# Designing a minibinder for a GYD domain-containing protein

The target is a GYD domain-containing protein from the Terrabacteria group.

Target sequence: MPKYLFRVKLASEGLKGLLKEGAAARREVVERMVQSLDGRVESMYWAFGDDDVILTVELPGNTSAAAMGLVASASGGIRTNTVVLLTAEEIDEAVRQKVEYRAPGA

Starting binder sequence: SVEELLQFLGLDTPEVRETLRKLRRAGRKYREEGSEESKQEFLDAIDEFAAALKAAIAAAENQ

This is the structural model for those sequences.
Amino acid sequence: MPKYLFRVKLASEGLKGLLKEGAAARREVVERMVQSLDGRVESMYWAFGDDDVILTVELPGNTSAAAMGLVASASGGIRTNTVVLLTAEEIDEAVRQKVEYRAPGA
Amino acid sequence: SVEELLQFLGLDTPEVRETLRKLRRAGRKYREEGSEESKQEFLDAIDEFAAALKAAIAAAENQ
């Protein structure tokens, strides 16, 4: 199943909500959101950096990842940036495909 | 906006629009109150909007 990284920034209203609900409750909301899109949370961490939450998930494909972003935006108080993640095996497959495309007589 | 993106993608069905409004309302309520009741309402609204999106995507792919 494809993997995605969601880089999350909290707006001030999102931070206020976190202070009221707690981080454990927010994790439950995130897990339900991902499950509603037929996915699974792989990891979720609160971060002190440019992003406030770092989230990795498995989702059925790019359309599900886009829907995840729509649900997150519609929920309010956060902004997300989505990164497609590839395994070493997937990179090796991509390299083989590129080499075949460029080969003379392909 | 979310509404504009949904229109551009052809996913702005009546059900998607209705569940989007409900989700925004529930999200605000949960952020303001933080109660178990408002949390459950928010979770239900997430499920409904996600289901509406999945149905709209499936309909669009079959066109």

All structures and binding outcomes here are computer predictions, not measurements.

## Mutant 1

The predicted consequence of F to A at position 42, in the binder's third helix, is weakened binding. The replacement trims an aromatic ring to a methyl group. Neither design can be placed reliably on the target, so no particular contact explains the loss. The starting design remains the reference, the best design so far.

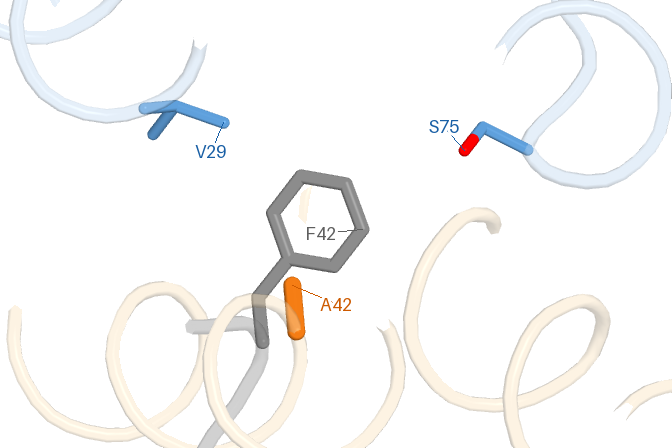
F to A at position 42 near target V29 and S75, with the old side chain gray, the new one orange and target residues blue. Only one of the repeated predictions is pictured each time, with dashes for its possible hydrogen bonds; the description keeps to bonds found in a majority of the models.

## Mutant 2

Benchmarked against the reference, the mutant with R to L at position 31 ranks lower for predicted binding. Helix 2 gives up a charged hydrogen-bond donor for a hydrophobic side chain. With the binding mode still uncertain, we cannot say which property matters. Arginine stays.

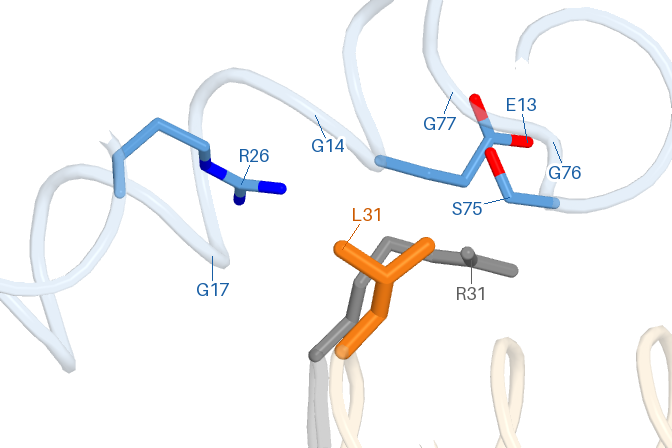
R to L at position 31, with target residues including G17, S75 and G76.

## Mutant 3

Once R to K at position 31, E to R at position 32 and L to H at position 43 are introduced, the binder is predicted to be weaker. The set reverses a charge on helix 2 and makes helix 3 more polar. There is no dependable geometry to interpret, and no single replacement can be blamed. All three are dropped.

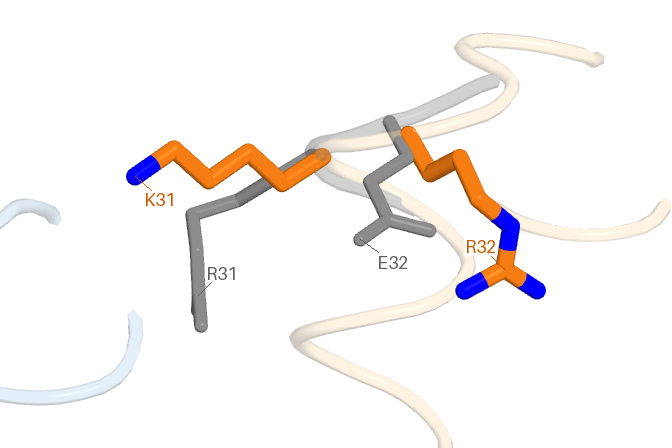
R to K at position 31 and E to R at position 32, with the old binder laid onto the new pose and no target residue close enough to draw.

## Mutant 4

The joint effect of Y to S at position 30, K to A at position 39 and I to E at position 46 is reduced target engagement in the model. Losing nonpolar surface may contribute, but the binder's placement is again too uncertain to tell. The reference is unchanged.

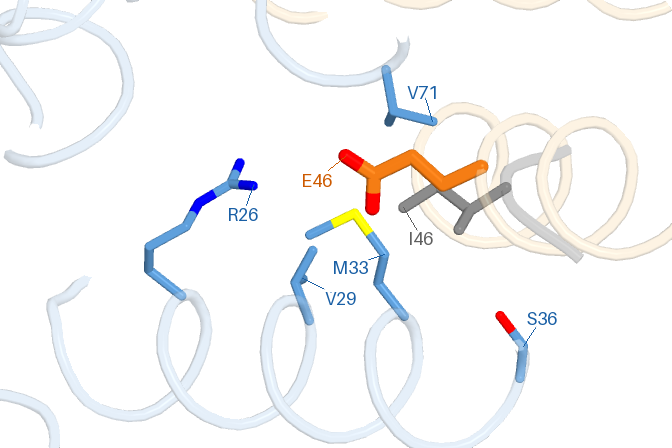
I to E at position 46, with target residues including V29, M33 and V71.

## Mutant 5

With A to S at position 50, the target is expected to be held more tightly. The binder now settles into a credible pose, in which this helix 3 serine hydrogen-bonds to target S36 and rests against target S36 and L37. Serine adds only a hydroxyl to alanine, so a directional bond with little extra bulk plausibly helps locate the helix. This mutant becomes the reference.

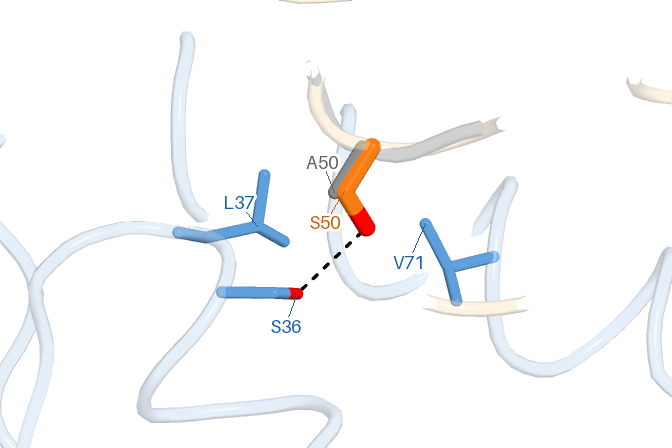
A to S at position 50, beside target S36, L37 and V71.

## Mutant 6

The bottom line on D to H at position 47 is much poorer predicted binding. In the reference, this helix 3 aspartate lies against target R32 and forms a salt bridge with it. Histidine cannot supply the negative charge, which probably explains why the mutant no longer has a well-defined placement. Aspartate is kept.

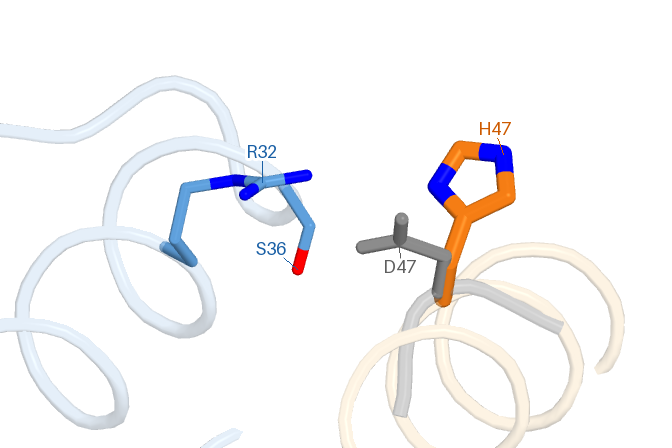
D to H at position 47, beside target R32 and S36.

## Mutant 7

The computed consequence of F to L at position 42 is weakened binding. The phenylalanine touches both V29 and S75 of the target. Leucine keeps V29 but loses S75, and a new contact between binder I46 and target V71 does not compensate. Hydrophobicity alone seems insufficient here, without the reach of the ring. F42 stays.

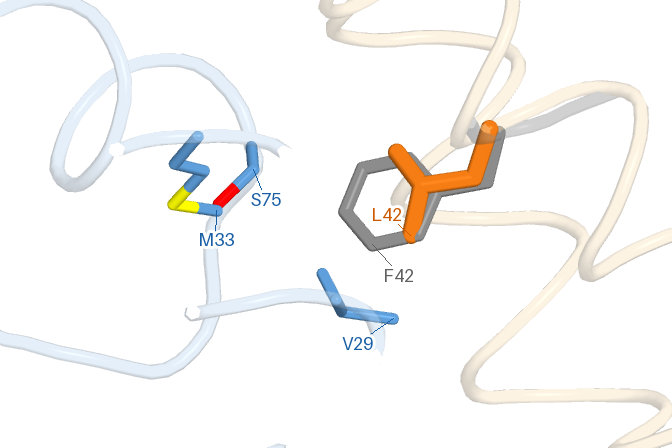
F to L at position 42, among target V29, M33 and S75.

## Mutant 8

Compared with the reference, the mutant with Y to I at position 30, L to D at position 43 and I to Q at position 57 ranks far lower for predicted binding. Beforehand, binder Y30 hydrogen-bonds to target E21, binder L43 lies against target V29 and R32, and binder I57 meets target T63. Afterwards, the binder has no reliable placement. Removing a hydroxyl and making two nonpolar side chains polar could each hurt, but their effects cannot be separated. None is retained.

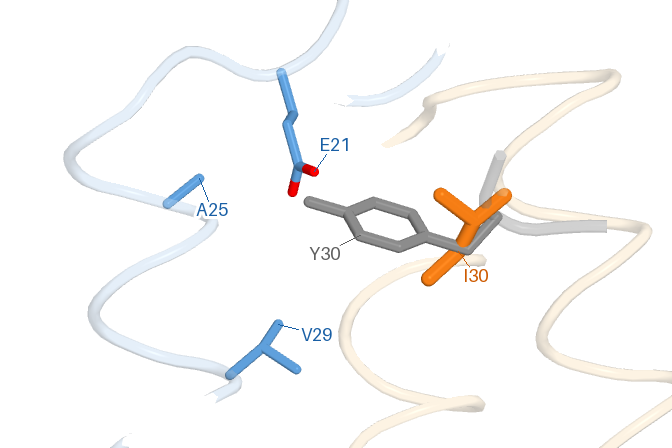
Y to I at position 30, with the mutant laid onto the earlier design's pose near target E21, A25 and V29.

## Mutant 9

Once L to E at position 5 is introduced, the design becomes a much tighter binder in the model. Both side chains sit on helix 1 against target L70, so the contacts do not explain the gain. One possibility is that glutamate suits the start of a helix, where negative charge complements the helix dipole, while its methylene groups still reach the leucine. This mutant, carrying E5 and S50, is the new reference.

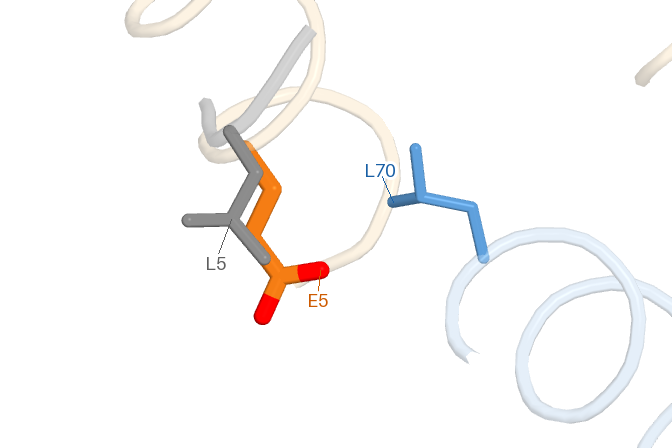
L to E at position 5, next to target L70.

## Mutant 10

The effect of R to Q at position 31 on predicted target engagement is a large reduction. The arginine lies against target G17 and G76 and hydrogen-bonds to the backbone of target S75 and G76. Glycines leave the main chain accessible, which suits a long hydrogen-bond donor. The glutamine instead bonds to the backbone of target E13, with a further main-chain hydrogen bond involving target K20. These appear to be poor substitutes, and R31 is retained.

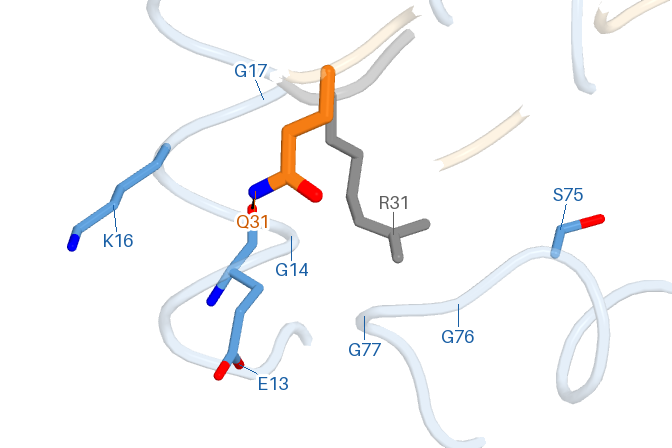
R to Q at position 31, with target residues including E13, G17, S75 and G76.

## Mutant 11

Should S to V at position 50 be adopted, the target is expected to be held far more weakly. Valine still touches target L37 but loses both the contact and the hydrogen bond with target S36. Other contacts shift too: binder L23 and I46 gain target V71 and binder K39 gains target V29, while L23 loses target S75 and binder I46 and D47 stop packing against target R32. Since alanine and valine both do worse than serine, the hydroxyl is probably what counts. Serine stays.

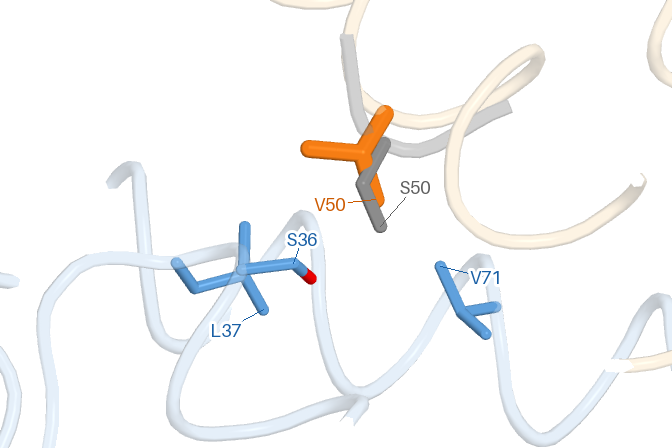
S to V at position 50, beside target S36, L37 and V71.

## Mutant 12

The verdict on F to A at position 42, now made in the current reference, is much poorer predicted binding. Where the ring spans target V29 and S75, alanine makes no consistent contact, and binder I46 and D47 also lose their packing against target R32. Taken with the leucine mutant, this suggests that the cost grows as the side chain shrinks. The reference stands.

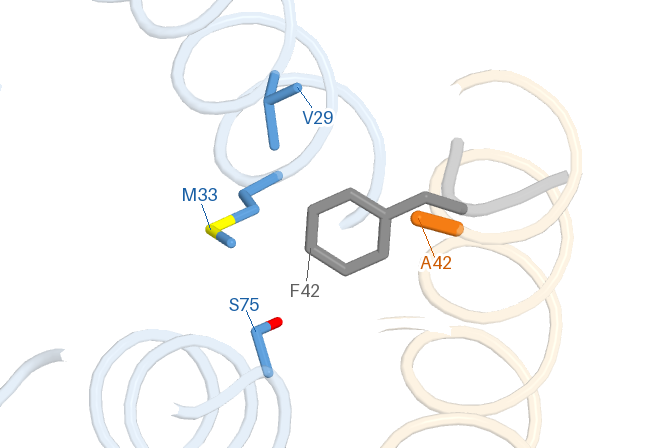
F to A at position 42, among target V29, M33 and S75.

## Mutant 13

The modelled consequence of E to P at position 5 is weakened binding. Contact with target L70 persists; elsewhere, binder R31 gains target G77 and binder I46 loses target R32. Leucine, glutamate and proline all reach L70, so that contact cannot account for their ranking. Proline lacks both the charge and a backbone NH, and may alter the start of helix 1. E5 is kept.

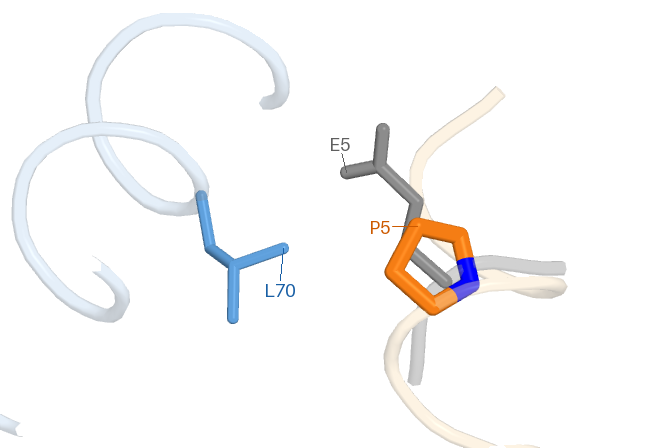
E to P at position 5, next to target L70.

## Mutant 14

Set against the reference, the mutant with R to Y at position 31 ranks lower for predicted binding. Tyrosine preserves the packing against target G17 and G76 and the hydrogen bond to the G76 backbone, but loses the one to target S75. A single hydroxyl apparently does only part of the work of a guanidinium group, consistent with a smaller penalty than glutamine incurs. Arginine remains.

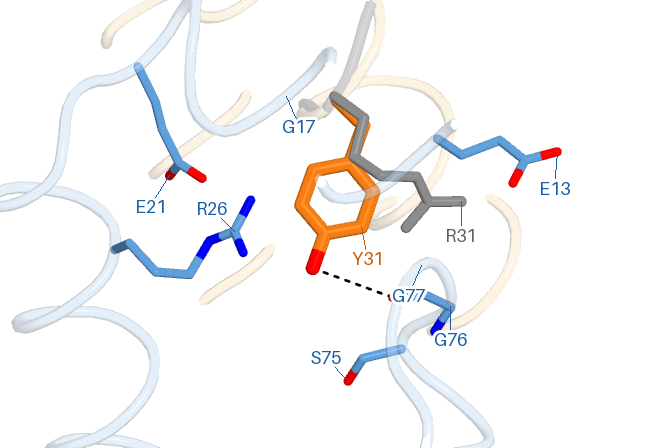
R to Y at position 31, with target residues including G17, S75 and G76.

## Mutant 15

Once R to G at position 24 is introduced, the binder is predicted to be weaker. Either residue only grazes target A74, so direct contacts offer no explanation. Glycine favors helices much less than arginine does and may loosen helix 2. The replacement is dropped.

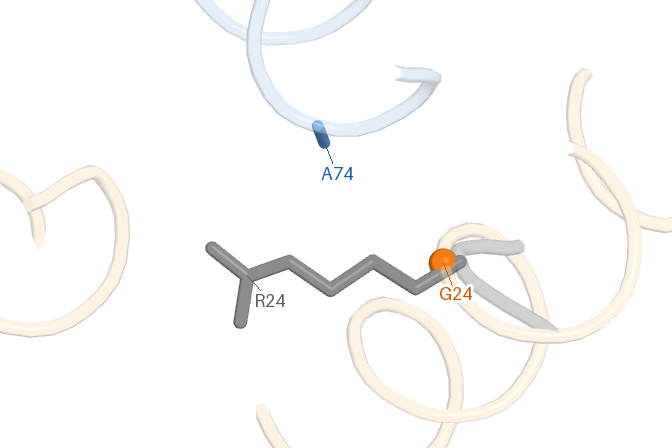
R to G at position 24, near target A74.

## Mutant 16

The combined effect of L to A at position 20, L to F at position 43 and F to M at position 49 is improved target engagement in the model. On helix 2, the smaller A20 gives up most of its contact with target A74. On helix 3, F43 keeps target V29 and R32 and extends to target E28, while the flexible M49 keeps target V71 and A74 and adds target L70.

Binder L6 also gains target L70 and binder L23 gains target V71, although binder D47 loses its packing against target R32. Broader coverage may explain the improvement, but no one replacement can take the credit. All three are carried forward.

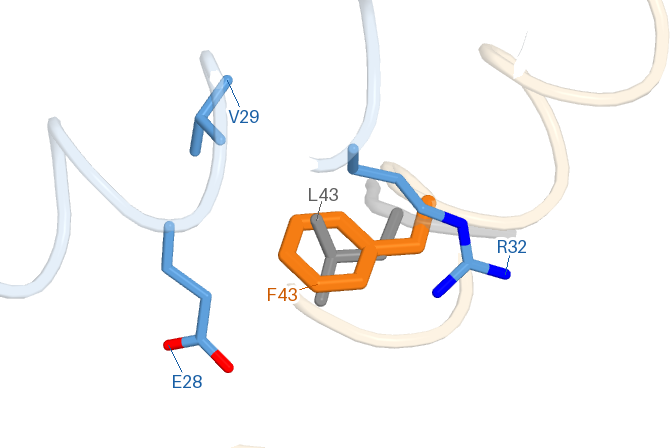
L to F at position 43, beside target E28, V29 and R32.

## The resulting design

Mutant 16 is the best design overall and is predicted to bind far better than the start. It differs from the start by carrying E5, A20, F43, M49 and S50.

Final binder sequence: SVEEELQFLGLDTPEVRETARKLRRAGRKYREEGSEESKQEFFDAIDEMSAALKAAIAAAENQ

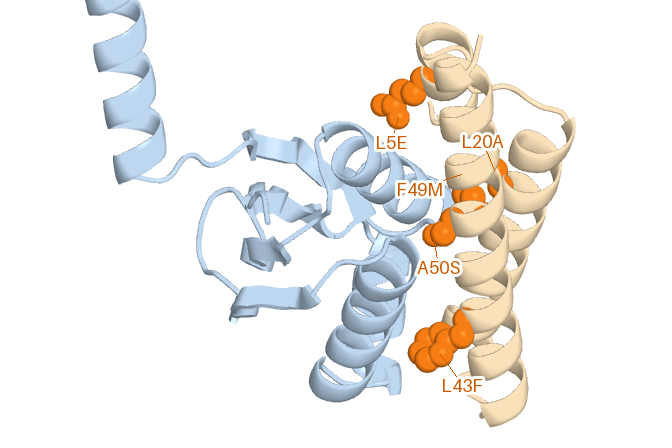
The whole final complex, with the target pale blue, the binder pale orange and side chains that differ from the start as orange spheres.

## What this target wants from a binder

The predictions favor a hydrophobic face on helix 3, positioned by a few polar contacts. Binder position 42 does best with an aromatic ring spanning target V29 and S75, position 47 with an acid paired to target R32, and position 50 with a small hydroxyl bonded to target S36. Binder F43, I46, M49, L53 and I57 extend the packing, while binder K39 and K54 form salt bridges with target E28 and D38, respectively. None of these supporting residues is tested alone.

On helix 2, the predictions favor arginine at position 31, reaching the backbone of target S75 and G76. Binder Y30 adds a hydrogen bond to target E21, though its separate value is unknown. On helix 1, glutamate is preferred at position 5, for reasons the contacts do not reveal.

The predictions argue against shrinking binder F42, removing the charge of D47, making position 50 nonpolar or trading R31 for a side chain with fewer hydrogen-bond donors. They also disfavor proline at position 5 and glycine at position 24, which suggests that sound helices matter even where a residue's own contacts stay the same.